Designing a nanobody against a DUF4258 domain-containing protein

An arginine-rich protein surface poses a chemical problem: a binder must accommodate long, flexible, positively charged side chains that are already well served by water. This site, on a DUF4258 domain-containing protein from Chloroflexota, mixes arginines with aromatic rings and glycine-containing loops. Our binder is a nanobody, whose framework supports the loops CDR1, CDR2 and CDR3. All structures here are models of the target–binder complex, and all outcomes are predictions drawn from them, not measurements.

Target sequence: MVTAQAKQSIAAARRDLAFRAGCTEHEIIVAEVKAVEWPDSSLGRTESAGQRDSQPTPGYRLVLVAISREYEYHADENGRVVYCGRRRQG

Starting nanobody: QVQLVETGGGLVQPGGSLRLSCTASGFTFSSYWMTWYRQAPGKQRELVAVIRSNGSKTNYTDSVRGRFTISRDNTKNMVYLQMNSLKPEDTAVYYCNVEGAESWGQGTQVTVSS

Predicted starting complex, target first:
């Protein structure tokens, strides 16, 4: 289903967050995987835009948990992930 | 709003040392993990080091492990990067950041050249 299709992107996000948290990848909990269509290849983050492609980009919004903190990632279908930081509280 | 100010950069010879500082404001500093990034000309900003909110855990990219040390002082809202055994490939603008916030400081230039 969505989680199985997002497997490559989840693995990439898990690896990135484990690095940031100083823990192993299997200590990272996947809390949410949601299929989304991003407006372009920036995946909803202005800092990640290279050459702008105005074509809709299918992908995912991921929420991962490390050490009781939730983090958001934006992904395409091919394992490119963008770290979006701690899900926020204000 | 999040504000980050990096200082301590400079010109140094290979094998030299520098200590970078970052002053942070606009958030509860002691509750957040802090990171150092660097960006060489024409390249994307890359992660260098991370430190947990209480300072108990750190991690480093392989290219700096053993040479760089990240630390923090939660009473002063400061994060530091001690850089030893510097190499020309460490030349970059260094930035601190709080858990992926889109707000960035101006960075501090580190140049390692013989």
């Amino acid at each position: 289903m969505v989680t199985a299709q997002a497997k490559q992107s989840i693995a990439a996000a898990r690896r990135d967050l484990a690095f940031r948290a100083g823990c192993t990848e299997h200590e990272i909990i996947v809390a949410e995987v949601k299929a989304v269509e991003w407006p372009d290849s920036s995946l909803g983050r202005t800092e990640s835009a290279g050459q702008r492609d105005s074509q809709p980009t299918p992908g995912y919004r991921l929420v991962l948990v490390a050490i009781s903190r939730e983090y958001e990632y934006h992904a395409d279908e091919n394992g490119r992930v963008v770290y979006c930081g701690r899900r926020r509280q204000g | 709003q999040v504000q980050l100010v990096e200082t301590g950069g400079g010109l140094v010879q290979p094998g030299g040392s520098l200590r970078l500082s970052c002053t942070a404001s606009g958030f509860t500093f002691s509750s957040y993990w802090m990171t150092w990034y660097r960006q060489a000309p024409g390249k994307q900003r890359e992660l260098v080091a991370v430190i947990r909110s209480n300072g108990s855990k750190t991690n480093y990219t392989d290219s700096v492990r053993g040479r760089f040390t990240i630390s923090r002082d939660n009473t002063k809202n400061m994060v530091y990067l001690q850089m030893n055994s510097l190499k020309p490939e460490d030349t970059a603008v260094y930035y601190c950041n709080v858990e992926g916030a889109e707000s960035w400081g101006q960075g501090t230039q580190v140049t390692v050249s013989s």

Numbering runs sequentially along each chain, without an antibody scheme. Mutations are always in the nanobody, and each variant is built on and compared with the reference, the best design so far.

In the starting reference, the nanobody's Trp33, Tyr37, Leu47, Val50, Arg52 and Asn59 gather around the target's helical stretch from Phe19 to Ala21. CDR3 reaches toward the target's Arg45, Tyr71, Tyr83 and Arg86.

We begin with tryptophan in place of Arg52 in CDR2 and aspartate in place of Glu102 in CDR3. Computed binding goes down. In the reference, Arg52 hydrogen-bonds to the backbone of target Ala21 and rests against Ile67, while Glu102 forms a salt bridge with target Arg45. The variant has no reliable pose, so its contacts cannot be read, and either mutation could be responsible.

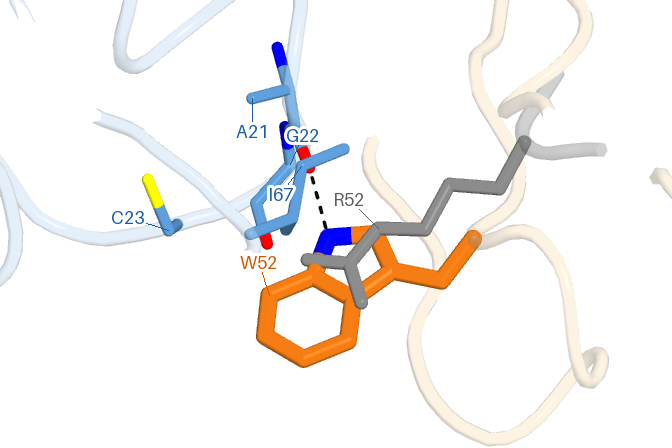
Tryptophan in place of Arg52 near target Ala21, Gly22, Cys23 and Ile67, with the old side chain gray, the new one orange and target residues blue. Dashes in these pictures mark polar contacts in a single prediction; the description keeps to bonds found in a majority of the models.

With tryptophan in place of Arg52 as the only mutation, computed binding goes down, and the pose is again uncertain. This change alone is enough to do harm. A rigid indole probably cannot deliver a hydrogen bond to the target's Ala21 backbone as the long, flexible arginine does.

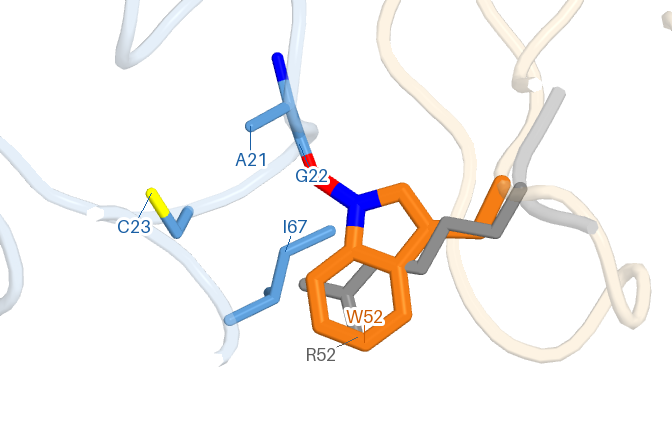
Tryptophan in place of Arg52, with target Ala21, Gly22, Cys23 and Ile67.

Glutamine in place of Ala101, in CDR3, sends computed binding down. The alanine has no stable contact with the target, and the model cannot place the variant with confidence, so the contacts leave this loss unexplained.

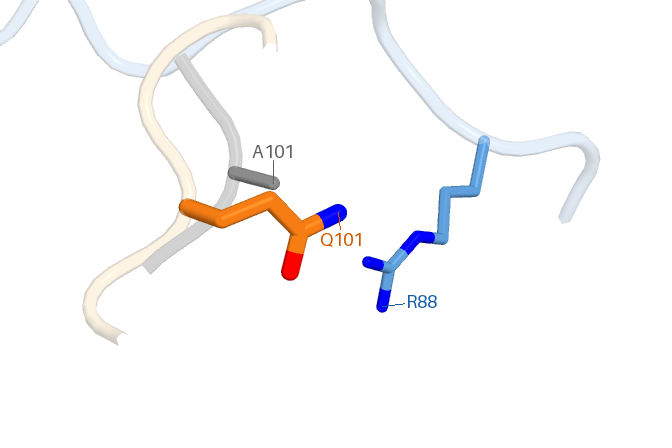
Glutamine in place of Ala101, with target Arg88.

For aspartate in place of Asn54, in CDR2, computed binding goes down. The mutation adds a negative charge with little change in shape, but Asn54 has no lasting partner on the target and the variant has no dependable pose. The cause is unclear.

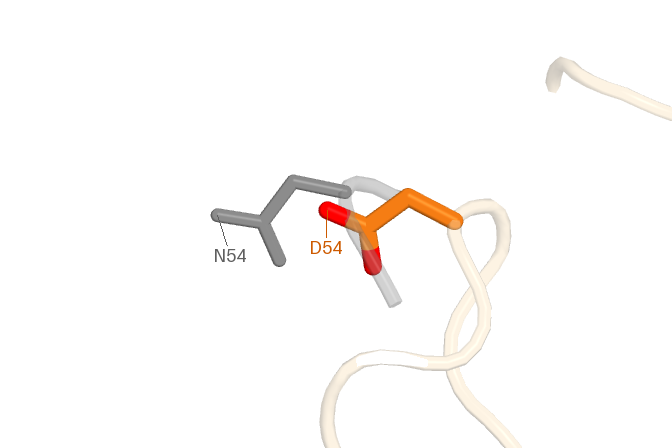
Aspartate in place of Asn54, with no target residue close enough to draw.

Now take phenylalanine in place of Val50 in CDR2, with aspartate in place of Glu99 in CDR3. Computed binding goes down. Val50 lies against target Arg20, while Glu99 hydrogen-bonds to target Tyr71 and forms a salt bridge with Arg86. No clear pose emerges. The ring might crowd the arginine, but we cannot separate its effect from that of the shorter acid.

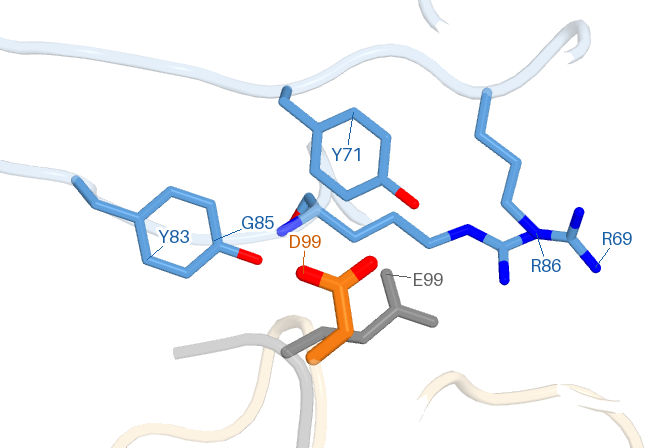
Aspartate in place of Glu99, laid onto the reference pose, with target Tyr71, Tyr83 and Arg86.

Another variant has glutamine in place of Trp33 in CDR1, tyrosine in place of Lys57 in CDR2, and aspartate in place of Glu102. Computed binding goes up sharply, and this becomes the reference.

Trp33 had covered target Arg20, Ala21, Ile67 and Tyr71; Gln33 instead hydrogen-bonds to the Arg20 backbone. Where Lys57 only grazed target Gly22, Tyr57 lies against Ala21 and Gly22 and hydrogen-bonds to the backbones of Phe19 and Gly22. Asp102 gives up the salt bridge with target Arg45 but stays against it, and hydrogen-bonds to both the side chain and backbone of Thr46. The pose shifts, breaking the nanobody's hydrogen bonds to target Arg69 and Tyr71 and Arg52's contact with Ile67. The new backbone bonds plausibly outweigh these losses, though the credit belongs to the mutations as a group.

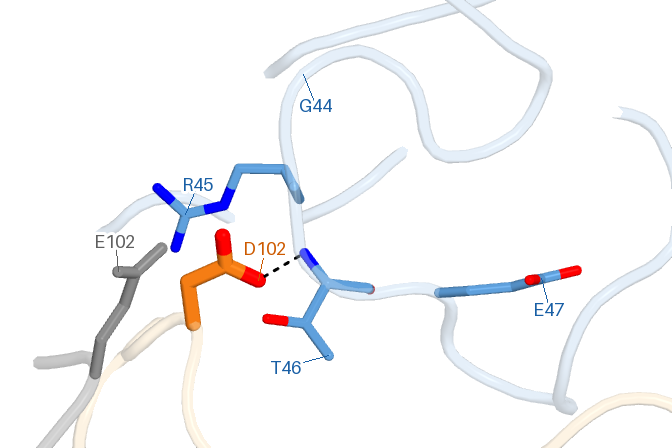
Aspartate in place of Glu102, with target Gly44, Arg45, Thr46 and Glu47.

With lysine in place of Tyr57 and phenylalanine in place of Glu99, computed binding goes down steeply, and no trustworthy pose remains. Lysine lacks the flat ring that covers target Ala21 and Gly22, and phenylalanine cannot keep Glu99's salt bridge with target Arg86. Either loss might suffice.

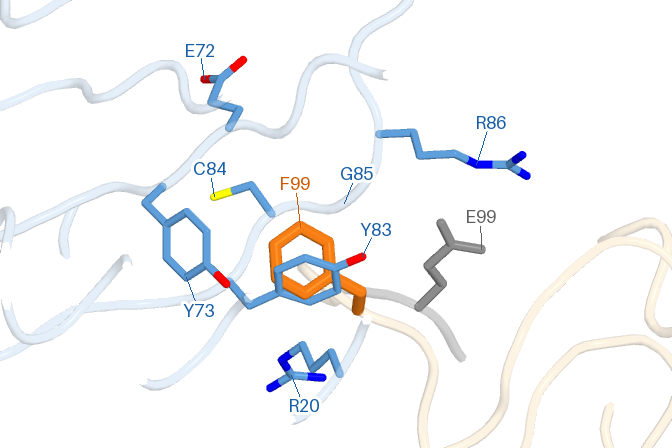
Phenylalanine in place of Glu99, laid onto the reference pose, with target Tyr83, Gly85 and Arg86 among the residues drawn.

Glutamate in place of Val50, paired with lysine in place of Gly100 in CDR3, takes computed binding far down. Val50 now rests on target Phe19 and Arg20, and the Gly100 backbone hydrogen-bonds to target Arg45. The variant's pose is unresolved, but we can suspect the cost of burying an acid against a ring, or of bringing lysine near arginines.

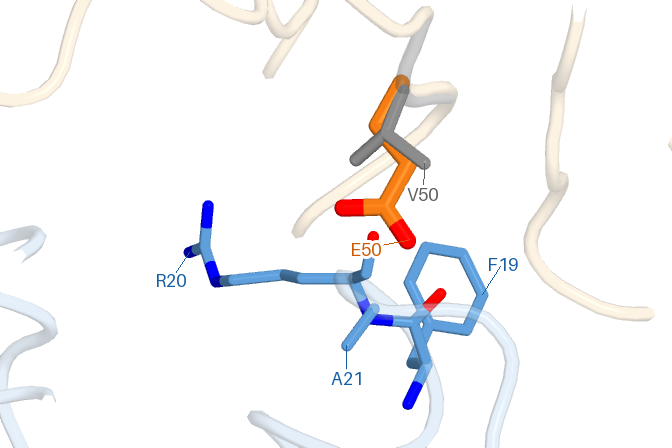
Glutamate in place of Val50, laid onto the reference pose, with target Phe19, Arg20 and Ala21.

Consider glutamate in place of Tyr32 and tryptophan in place of Gln33, both in CDR1, with valine in place of Asn59 in CDR2. Computed binding goes down heavily. Tyr32 only brushes target Arg86, but Gln33 and Asn59 hydrogen-bond to the target backbone at Arg20 and Phe19. Valine's side chain cannot make such a bond, and tryptophan may not suit the shifted interface. Without a credible pose, these remain inferences.

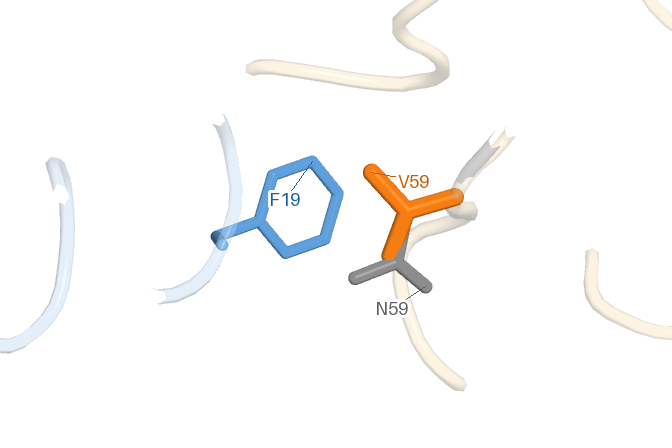
Valine in place of Asn59, laid onto the reference pose, with target Phe19.

Glutamine in place of Ala101, tried on the present reference, leaves computed binding about level and is not kept. Both side chains merely skim target Arg45. The mutation that hurt the starting design is tolerated here, so its effect depends on the rest of the nanobody.

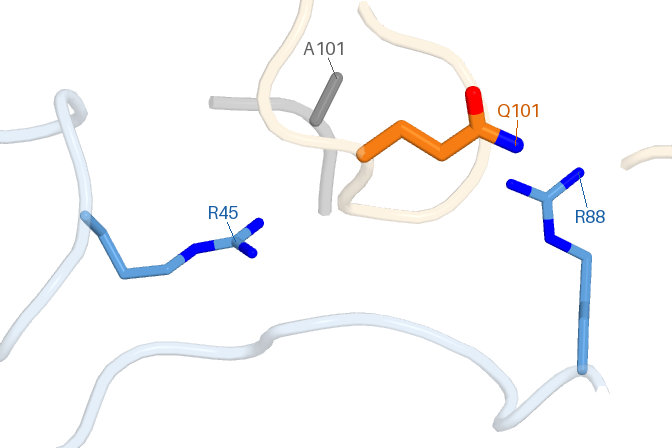
Glutamine in place of Ala101, with target Arg45 and Arg88.

With aspartate in place of Glu99 on its own, computed binding goes up, giving a new reference. Glu99 lay against target Tyr83 and Arg86, forming a salt bridge with the latter. Asp99 stays against Tyr83, hydrogen-bonds to it and to the Arg86 backbone, and pairs its charge with Arg88 instead. The nanobody's Tyr32 also settles against Arg88. Being one methylene shorter seems to position the carboxylate better for hydrogen bonding in this pose.

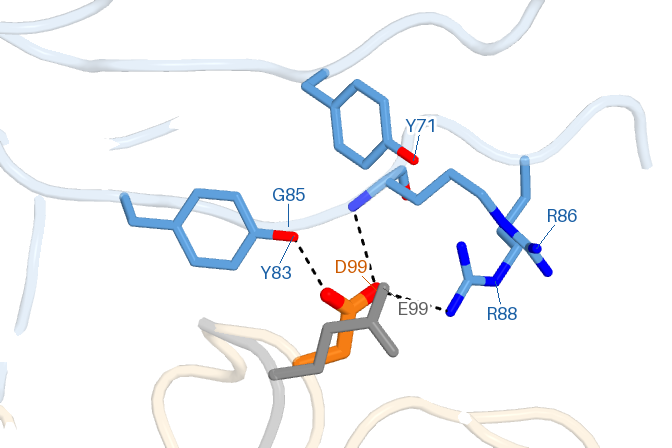
Aspartate in place of Glu99, with target Tyr71, Tyr83, Gly85, Arg86 and Arg88.

Tyrosine in place of Asp102 drives computed binding far down. The aspartate sits against target Arg45 and Thr46 and hydrogen-bonds to the Thr46 side chain and the backbones of Thr46 and Glu47. Tyrosine keeps only a glancing contact with Arg45, and Asp99 loses its bond to the target's Arg86 backbone. A compact carboxylate apparently anchors CDR3 here, despite the like charge of target Glu47 nearby.

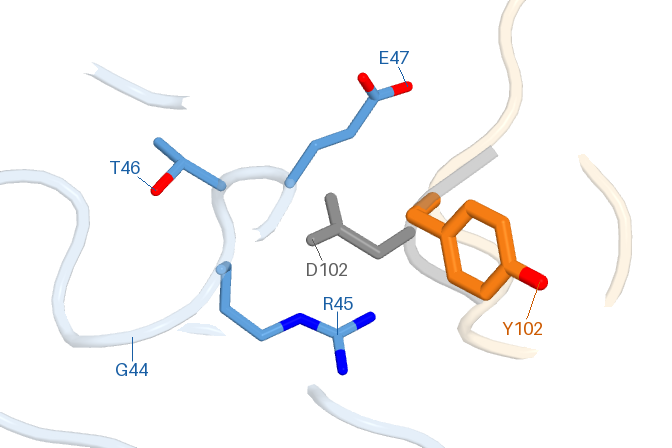
Tyrosine in place of Asp102, with target Gly44, Arg45, Thr46 and Glu47.

When we put threonine in place of Gly100 and isoleucine in place of Asp102, computed binding goes down by a wide margin. Position 100 loses its backbone bond to target Arg45 and just grazes Gly85. Ile102 has no polar side-chain atoms for the target loop and hardly meets Arg45. Tyr32 also leaves target Arg88, and Asp99 releases the Arg86 backbone. The disruption spreads beyond the mutated residues, though neither can be singled out.

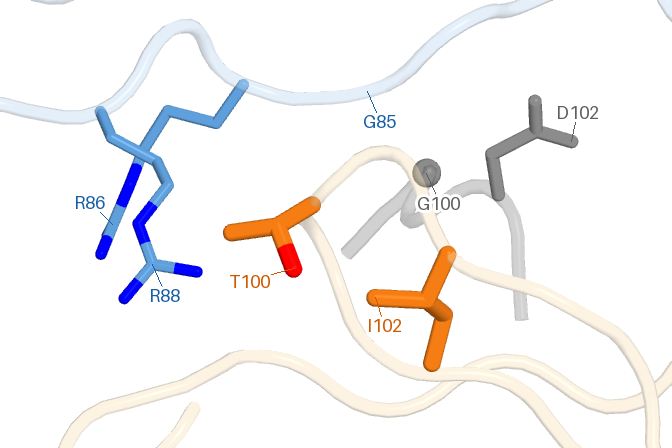
Threonine in place of Gly100 and isoleucine in place of Asp102, with the old binder laid onto the new pose and target Gly85, Arg86 and Arg88 drawn.

For leucine in place of Gln33 with threonine in place of Asp102, computed binding goes a long way down, and the pose becomes uncertain. Leucine has no amide to offer the target's Arg20 backbone. Threonine is small and polar, but its hydroxyl may be a poor substitute for a carboxylate at target Thr46.

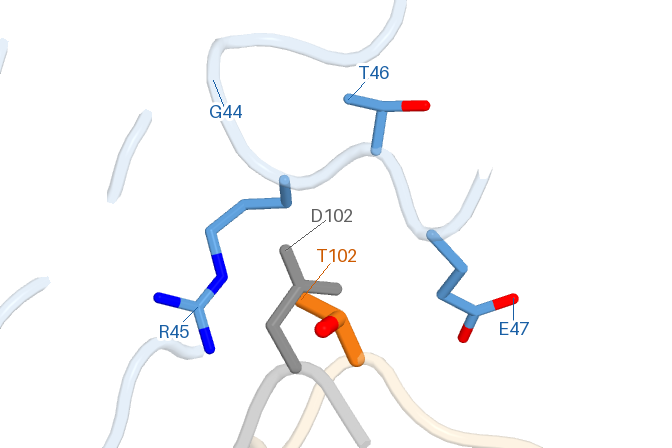
Threonine in place of Asp102, with target Gly44, Arg45, Thr46 and Glu47.

Next comes alanine in place of Thr35, in CDR1, with glutamine in place of Ala101. Computed binding goes up, and both mutations join the reference. Thr35 only brushed target Arg20, and Ala35 has no consistent contact. Gln101 adds a light touch on target Cys84 to that on Arg45, while Asp99 no longer shows its salt bridge with Arg88. These contacts do not explain the gain. Gln101 alone was neutral earlier, which hints at a role for Ala35, but that mutation is not tested separately.

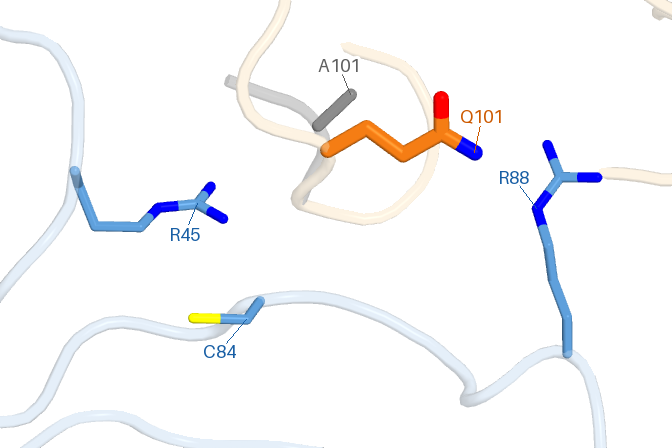
Glutamine in place of Ala101, with target Arg45, Cys84 and Arg88.

Tyrosine in place of Asp99 brings computed binding down sharply and leaves no convincing pose. A bulky, neutral ring probably cannot fit where the short carboxylate hydrogen-bonds to target Tyr83 and the Arg86 backbone.

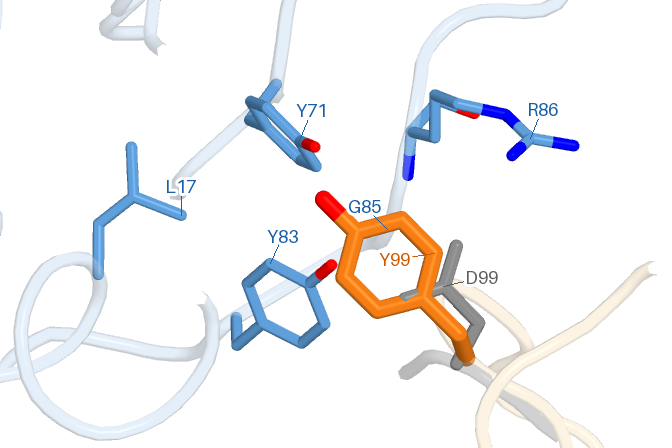
Tyrosine in place of Asp99, laid onto the reference pose, with target Leu17, Tyr71, Tyr83, Gly85 and Arg86.

With arginine in place of Tyr57, glutamate in place of Asp99 and glutamate in place of Gln101, computed binding goes far down. The variant removes the ring covering target Ala21 and Gly22, lengthens the acid beside Tyr83, and adds charge at a position that scarcely meets the target. Its pose is unreliable, and the blame cannot be divided.

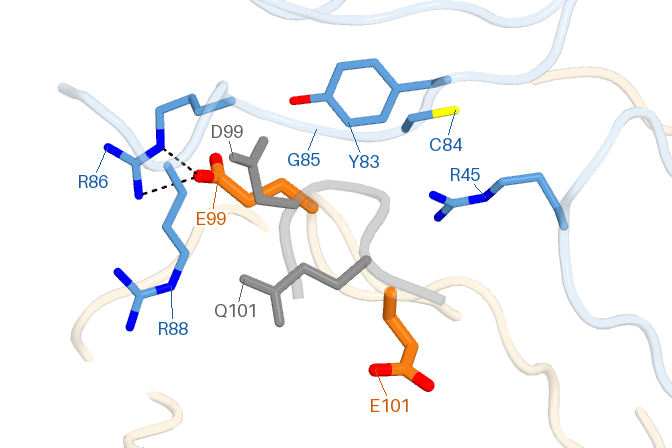
Glutamate in place of both Asp99 and Gln101, with target Arg45, Tyr83, Cys84, Gly85, Arg86 and Arg88.

Glutamate in place of Asp99, with glycine in place of Asp102, sends computed binding steeply down. Glu99 regains the salt bridge with target Arg86 but gives up the hydrogen bonds to Tyr83 and the Arg86 backbone. Gly102 loses the hold on target Thr46 and only skims Arg45 and Glu47. The salt bridge does not appear to compensate for the combined losses.

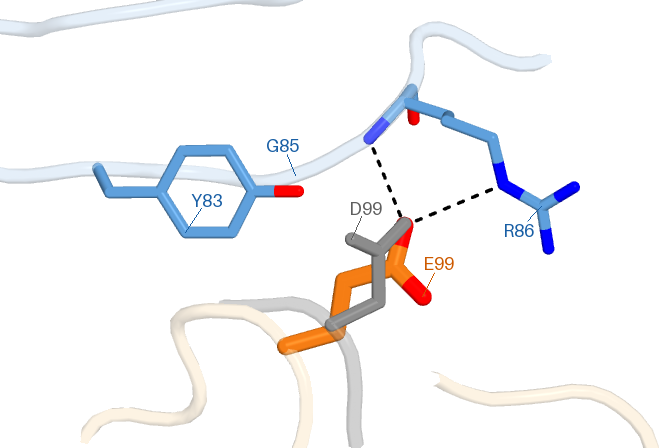
Glutamate in place of Asp99, with target Tyr83, Gly85 and Arg86.

The best design overall carries Gln33, Ala35, Tyr57, Asp99, Gln101 and Asp102. Its computed binding is far above that of the starting nanobody, and its interface is modeled with confidence.

Final nanobody: QVQLVETGGGLVQPGGSLRLSCTASGFTFSSYQMAWYRQAPGKQRELVAVIRSNGSYTNYTDSVRGRFTISRDNTKNMVYLQMNSLKPEDTAVYYCNVDGQDSWGQGTQVTVSS

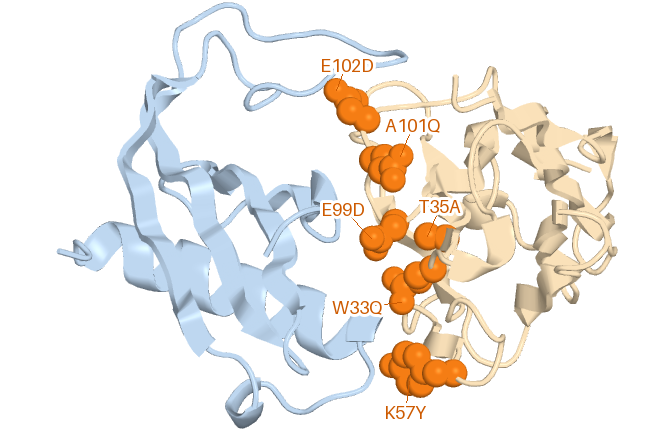
The whole final complex, with the target pale blue, the nanobody pale orange and side chains that differ from the start as orange spheres.

Along the target's stretch from Phe19 to Gly22, the predictions favor side chains that hydrogen-bond to backbone: the nanobody's Gln33, Arg52, Tyr57 and Asn59, with the tyrosine also supplying a flat packing surface. Compact Val50 and the framework's Leu47 and Thr61 lie against target Phe19, while Tyr37 hydrogen-bonds to Arg20. Small Ala35 and polar Gln101 are favored together, though they contribute little contact.

In CDR3, the predictions favor short acids: Asp99 for target Tyr83 and the Arg86 backbone, and Asp102 for Arg45 and Thr46, with Gly100 between them bonding to Arg45 through its backbone. They disfavor bulky rings at nanobody positions 52, 99 and 102 and, on the weaker evidence of combined mutations, replacing Val50, Tyr57 or Gly100. For all the target's arginines, well-placed hydrogen bonds appear to count for more than simply adding negative charge.